# Shaping an antibody against a rubrerythrin helical surface

How does an antibody grip a row of helices where greasy side chains lie among charged ones? It must cover the hydrophobic patches without stranding the polar groups beside them. That is the problem posed by this bacterial rubrerythrin diiron-binding domain-containing protein. Every structure and binding outcome here comes from computation, and none from experiment.

The target: MIAHDETQVWRLIMDVYEFAMQMEKDGEEHYLDLVKRSSSPGLQKIFTLLAGEEVEHYKYIDQLRQQSAVPQVKNRKVLKNVRNIFIEMREQKEATQAETAITIDAYRHARDIEEKSKTFYLERAKETKDGKIKLIFEQLAAEEEKHLHIMQNIVDFVSRSDPGNWLENAEWHHIDEY

The starting antibody Fv: VH: QVQLQESGPGLVKPSETLSLTCTVSGGSISEYFVWWGWIRQPPGKGLEWIGSINLLGNTFYNPSLKSRVTISVDTSKNQFSLKMNSMTAADTAVYYCARQKPTISFLEGGKVKIYLDYWGQGTLVTVSS VL: QSALTQPPSVSGAPGQRVAISCTGSSANIGPDSSAHWYQQLPRTAPKLLIYGNSKRASGVPDRFSGSQSGTSASLVITGLQPEDEADYFCQSFDISLLASVFGTGTKVTVL

Co-folded model of the target and the binder:
């Protein structure tokens, strides 16, 4: 047994659905905070879109908790929508100003949360014997992987030593090929 | 609005068992994201958390009181209860019920934020012969 | 048995600033658990004032603020008013005991 595993404390405090719903609510609130912090209209649109994704995840988990009809995790085209927002940013010639260290750290925090959320759903999928619940957890993990990919790209772009040119760079053109 | 009201005897003899009930109104005792707790305050002294119970029936007890405390829920009456055995004069206090919010901040690396947002009026329990 | 440590009393004149400390341990105040604050007016139940270190409960004036540093938390009242005369308690959840713990309490006197 590992000497301390703080991630197990939630099992003594709440059930898995309640914890997952709080996790998704925290994610929504964090993205809405990033909307307030960012001065980039394009990044504000991306964070608003990602906040909406967390709201949908919350709803799926709530449906599982209530033992309603098995929810269908929809393909919401998040990677394509983010790519389209980058296109709009370039067409409007948005300035790619250097971000403060505090702001970049907030973006890294969001990326790390997405990775932990993906891991959480994969681990819960391994633990359940209900094939329908397992599938939904795997689908939610795949959605968190897309969010992780988006946030990793944003962190990489804003963290470059020459950040003023990342919108002119071709690297973001492929964000939706995952 | 959620409101809580304690009920039970105000006088208990030494060595007897205290039994208190908290009635919840303006909300459901089966609400997600809440615990239902008991706190006491000896006259002129500070607050001591006794224990809490969630909708699944899981209980958390103050380690110093655990051996003589039982908290339970009656969802059909929208109530939760405290039983405390072997009462002594040191147990004379105002007893409060409260709603407790058990949250964990994922953004702060799993930081625990567990606080009491609604309190009952309190009921004085005196332990005397 | 374990309690968070607070000064027994603090005082100030109307309009002044007072601060109340709350000292715990890494198991109950710090990176893993937050401090919360309650105001108890004479002969009344406690009322939530601050939660999550720094968030004000509904209806709490902005002259009340909270913070946390290391294993200590602080409640600050600026612009002290006569109605602020009360007992103040901090509280946290101890992750090693799996228990809520209260501070020893601080009486604020308005001179």

Numbering runs sequentially along each chain. Antibody residues are marked heavy or light, and the residues they contact are the target's. Each candidate is compared with the parent sequence, the best design so far.

## Heavy Y to A at position 32, P to I at 102, S to T at 105

Heavy Y32, in CDR-H1, rests against R65. In CDR-H3, heavy P102 hydrogen-bonds through its backbone to Q22, and heavy S105 grazes D26. Do these edits leave affinity intact?

Yes, predicted affinity is about the same, and the parent stays. Heavy A32 still meets R65, heavy I102 trades the hydrogen bond for packing on M14, and heavy T105 has no steady partner. Gains and losses may cancel.

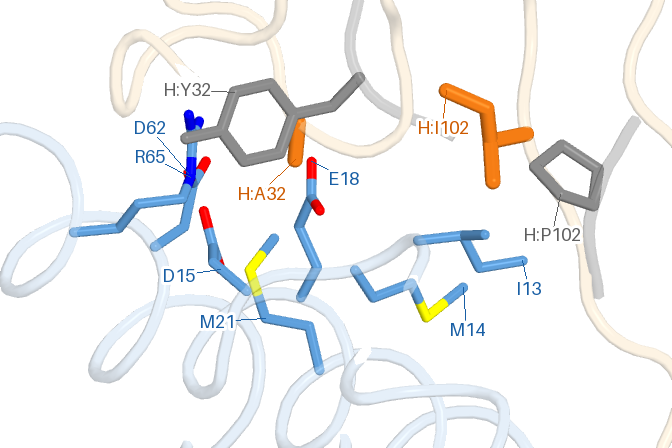
Heavy Y to A at 32 and P to I at 102 near target M14 and R65, with old side chains gray, new ones orange and target residues blue. The close-ups each come from a single predicted structure, whose polar contacts are dashed; the text goes by what most predictions agree on, which may be fewer bonds.

## Heavy L to E at position 107

Heavy L107, in CDR-H3, lies against H109 and I113. Will a glutamate here bind less or more avidly?

About equally, by prediction, so leucine stays. Heavy E107 touches the same residues, suggesting that this spot does not require a purely hydrophobic side chain.

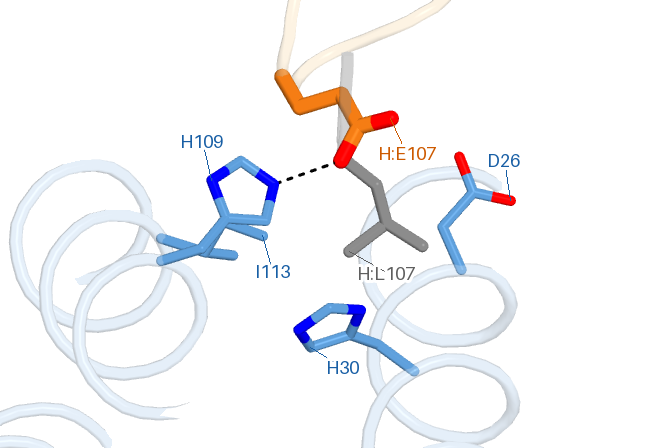
Heavy L to E at 107, with target H109 and I113.

## Heavy P to N at position 102, I to F at 104, L to Q at 107

Heavy I104 nestles among W10, I13, M14 and F19. Its backbone bonds to Q22, as does that of heavy P102, while heavy L107 covers H109 and I113. Do the edits weaken or strengthen binding?

They greatly weaken predicted binding and are dropped. No reliable pose emerges. Phenylalanine may crowd the hydrophobic patch, but no single edit can be blamed.

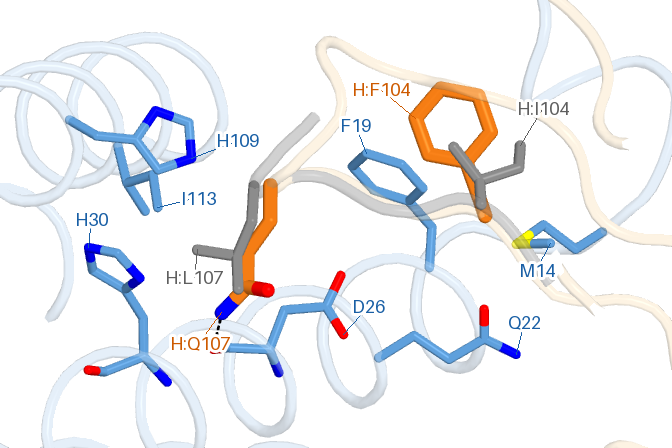
Heavy I to F at 104 and L to Q at 107, with target M14, F19, H109 and I113.

## Heavy F to L at position 33, F to N at 60, I to M at 114

Heavy F33 lies across E18, M21 and Q22. Heavy F60, in CDR-H2, presses on I13, which heavy I114 only brushes. Does this candidate gain or lose affinity?

It loses a great deal of predicted affinity and is discarded. Its placement is uncertain, so the cost of removing two aromatic rings is only a possible explanation.

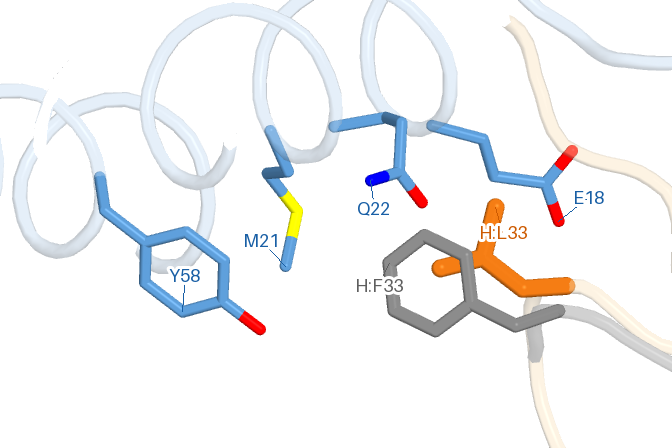
Heavy F to L at 33, with target E18, M21 and Q22.

## Heavy Y to N at position 32, F to H at 33, W to Y at 35

These CDR-H1 residues span the site: heavy Y32 on R65, heavy F33 on E18, M21 and Q22, and heavy W35 on I13. Do the edits favour or disfavour binding?

They strongly disfavour it in the prediction, and the parent stands. No trustworthy pose is found, though a smaller, more polar surface plausibly covers M21 and I13 poorly.

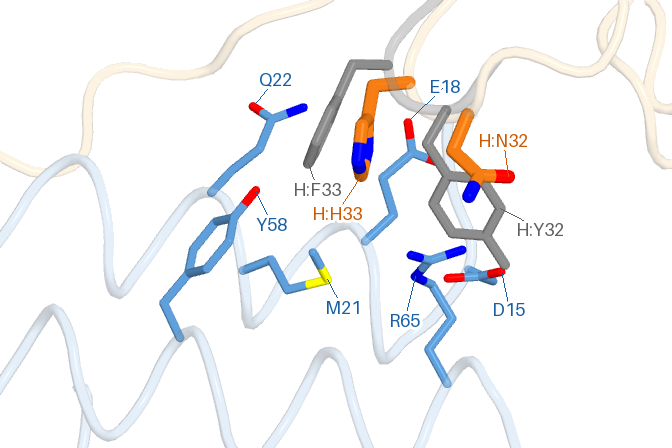
Heavy F to H at 33 and Y to N at 32, laid onto the earlier pose near target E18, M21 and R65.

## Heavy L to T at position 107

Heavy L107 still leans on H109 and I113. Suppose someone claims that threonine makes a better binder. Do you agree?

The prediction agrees, and this becomes the parent sequence. Heavy T107 keeps I113, adds contact with D26 and hydrogen-bonds through its backbone to H109. A short, partly polar side chain probably lets the loop settle closer.

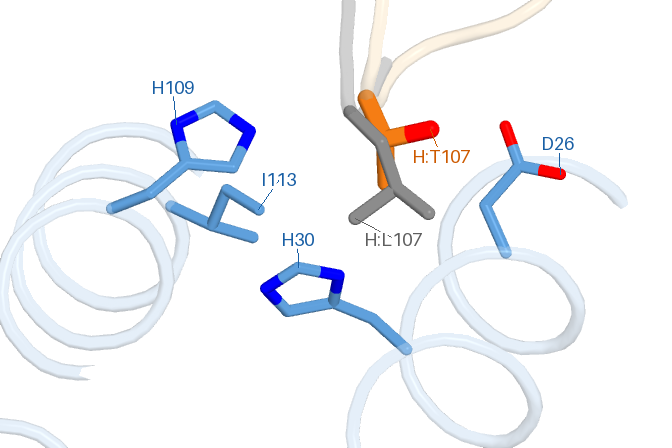
Heavy L to T at 107, with target D26, H109 and I113.

## Heavy F to W at position 33 and G to F at 110, light D to R at 32

Heavy F33 covers E18, M21 and Q22. Neither heavy G110 in CDR-H3 nor light D32 in CDR-L1 has a steady partner. Is affinity left intact?

Predicted affinity actually rises, and all three edits carry forward. Heavy W33 covers M21, Q22 and Y58, heavy F110 meets E6, T7, W10 and F19, and light R32 reaches E6. Heavy Y32 also gains a bond to the E18 backbone. More buried surface and a positive charge near glutamate could both help.

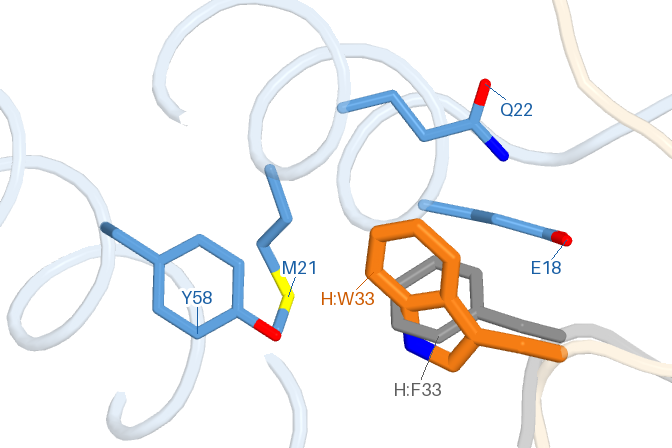
Heavy F to W at 33, with target M21, Q22 and Y58.

## Heavy Y to N at position 32, W to G at 35, T to S at 103

Heavy Y32 now hydrogen-bonds to D15 and the E18 backbone while touching E18 and R65. Heavy W35 sits on I13, and heavy T103 on Q22. Will the candidate bind less or more avidly?

Less avidly, by prediction, so it is set aside. Heavy N32 and S103 barely reach the target, heavy G35 has no steady contact, and heavy W33 loses Q22 and Y58. New CDR-H2 contacts apparently cannot compensate.

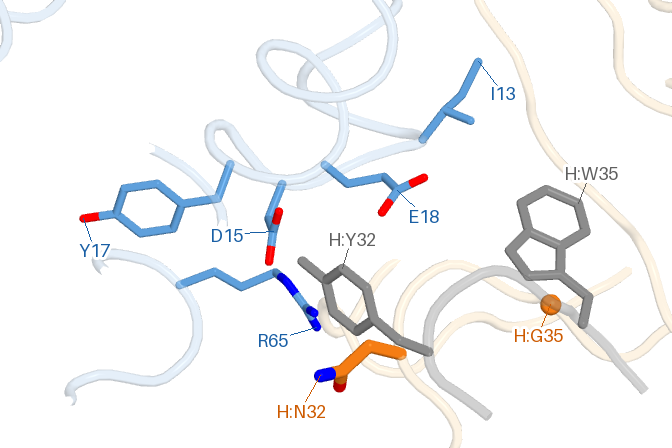
Heavy Y to N at 32 and W to G at 35, with target I13, D15, E18 and R65.

## Heavy Y to N at position 32

With heavy Y32 bonded to D15 and E18, does this edit alone weaken or strengthen binding?

It weakens predicted binding, and tyrosine stays. Heavy N32 merely skims R65. Asparagine can form hydrogen bonds, but seems too short to make these ones.

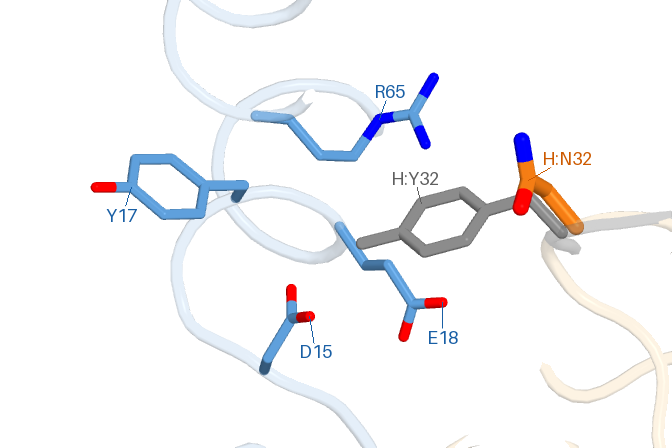
Heavy Y to N at 32, with target D15, E18 and R65.

## Heavy Y to W at position 32, N to F at 54, L to P at 56

Heavy Y32 holds those same bonds. In CDR-H2, heavy N54 has no steady partner and heavy L56 brushes D15. Is affinity gained or lost?

Predicted affinity falls, and the parent remains. Heavy W32 touches E18 and R65 without the hydrogen bonds, heavy F54 grazes I13, and heavy P56 has no lasting contact. Bulk may not replace tyrosine's hydroxyl, although proline could also disturb its loop.

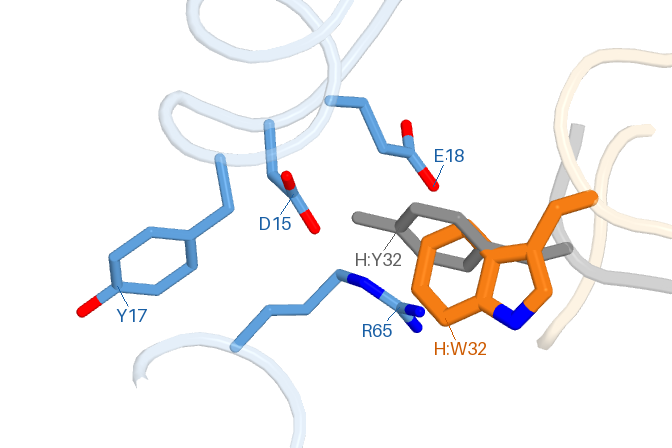
Heavy Y to W at 32, with target D15, E18 and R65.

## Heavy L to R at position 55 and S to L at 105, light L to F at 98

Heavy L55, in CDR-H2, has no steady contact, and heavy S105 grazes D26. Light L98, in CDR-L3, rests on L12. Do the edits favour or disfavour binding?

They favour predicted binding and enter the parent sequence. Heavy R55 forms salt bridges with D15 and E18, light F98 spans L12 and I13, and heavy L105 still only grazes D26. Heavy W33 and W35 gain hydrogen bonds to E18 and I13 respectively, while heavy Y32 loses its own. Charge pairing and wider hydrophobic cover are plausible contributors, neither tested alone.

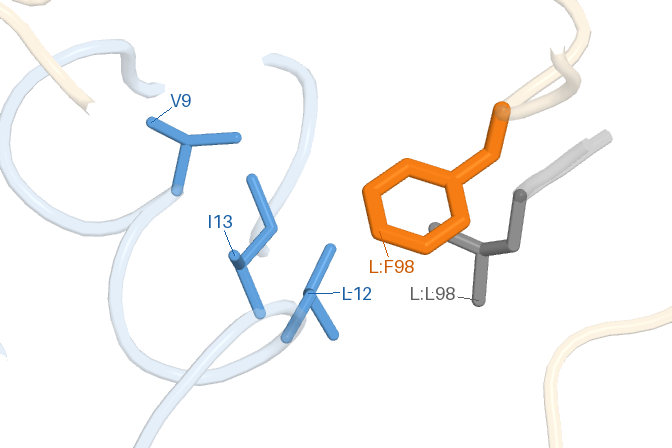
Light L to F at 98, with target L12 and I13.

## Heavy Y to N at position 32 and P to Q at 102, light P to A at 31

Heavy Y32 now simply lies against E18 and R65, heavy P102 bonds to Q22, and light P31 has no steady partner. Would you agree that this candidate binds better?

The prediction disagrees: it is far worse and is dropped. There is no dependable pose to explain why, though removing two prolines could loosen the loops.

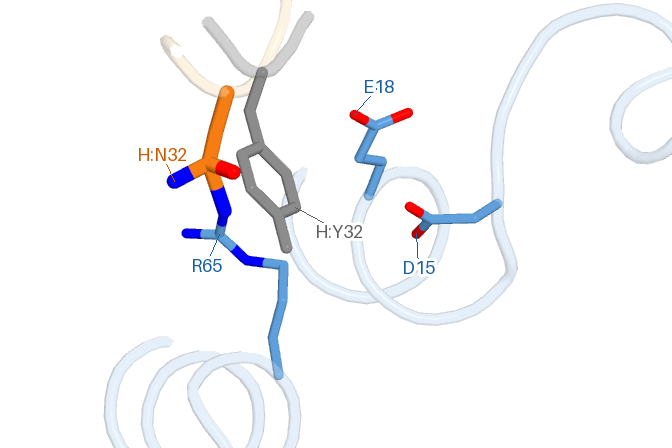
Heavy Y to N at 32, with target D15, E18 and R65.

## Heavy Y to N at position 32

In this parent, heavy Y32 touches E18 and R65 without hydrogen bonds. Does the lone edit leave affinity intact?

Yes, predicted affinity is about level, and the parent stays. Heavy N32 scarcely touches either residue. The edit that hurt earlier is tolerated, probably because heavy R55 now engages D15 and E18.

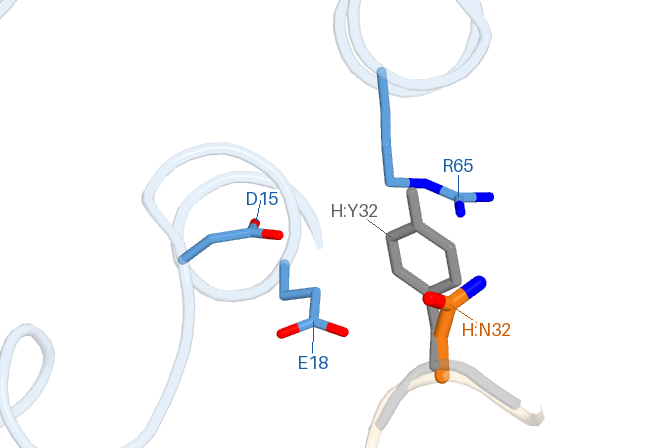
Heavy Y to N at 32, beside target D15, E18 and R65.

## Heavy Y to Q at position 32, I to L at 104, F to Y at 106

Heavy Y32 meets E18 and R65, and heavy I104 fits among W10, I13, M14 and F19. Heavy F106 contacts F19, M23, I113, K116 and S117. Less avid binding, or more?

Far less, by prediction, and the edits are dropped. Heavy Q32 gains a hydrogen bond to R65, and heavy Y106 bonds to the K116 and S117 backbone, but heavy L104 loses I13 and M14. Poorer hydrophobic fit, or a hydroxyl that is costly to bury, may outweigh the new bonds.

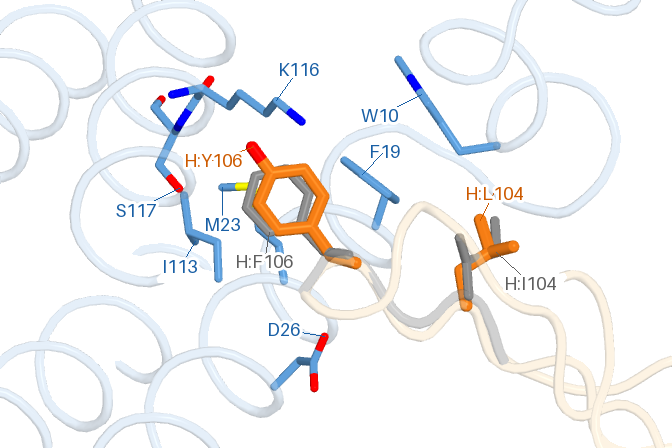
Heavy F to Y at 106 and I to L at 104, with target W10, F19, K116 and S117.

## Heavy P to Q at position 102

Heavy P102 bonds through its backbone to Q22. Does glutamine weaken or strengthen binding?

It weakens predicted binding, so proline stays. Heavy Q102 loses that bond and only brushes I13 and M14, while heavy F106 loses F19. The tolerated isoleucine candidate also lost the bond but packed on M14, so this position may need either proline's rigidity or compensating hydrophobic contact.

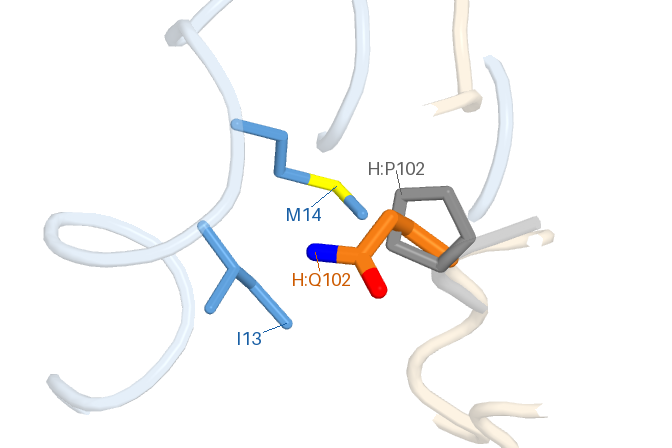
Heavy P to Q at 102, with target I13 and M14.

## What this target wants

The best design overall carries heavy W33, R55, L105, T107 and F110 with light R32 and F98. It is predicted to bind far better than the start, with moderate confidence in its modelled interface.

Its sequence: VH: QVQLQESGPGLVKPSETLSLTCTVSGGSISEYWVWWGWIRQPPGKGLEWIGSINRLGNTFYNPSLKSRVTISVDTSKNQFSLKMNSMTAADTAVYYCARQKPTILFTEGFKVKIYLDYWGQGTLVTVSS VL: QSALTQPPSVSGAPGQRVAISCTGSSANIGPRSSAHWYQQLPRTAPKLLIYGNSKRASGVPDRFSGSQSGTSASLVITGLQPEDEADYFCQSFDISLFASVFGTGTKVTVL

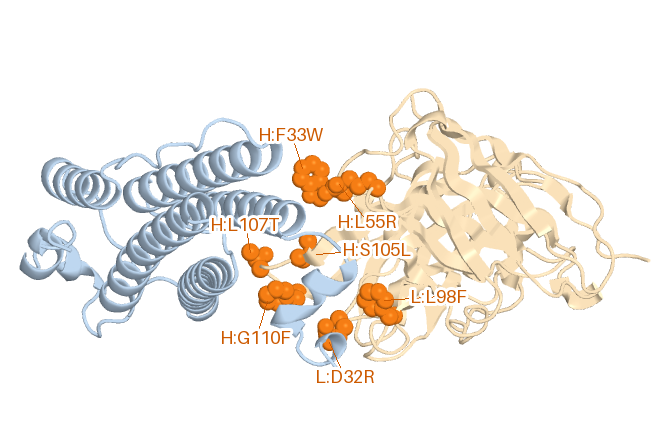
The final complex, with the target pale blue, the antibody pale orange and changed side chains as orange spheres.

The predictions favour a hydrophobic core supplied by CDR-H3: isoleucine at heavy 104 among target W10, I13, M14 and F19, and phenylalanines at heavy 106 and 110 flanking F19. They favour proline at heavy 102 and a small, partly polar threonine at heavy 107, with backbone bonds to target Q22, D26 and H109.

Around that core, they favour aromatics at heavy 33, heavy 35 and light 98 over target M21, I13 and L12, and arginine at heavy 55 facing D15 and E18. These preferences come from grouped edits, so their individual worth is uncertain. Tyrosine at heavy 32 appears to matter chiefly while it supplies hydrogen bonds.

The predictions argue against glutamine at heavy 102, against shrinking several aromatics together, and against adding hydrogen bonds at the expense of hydrophobic fit.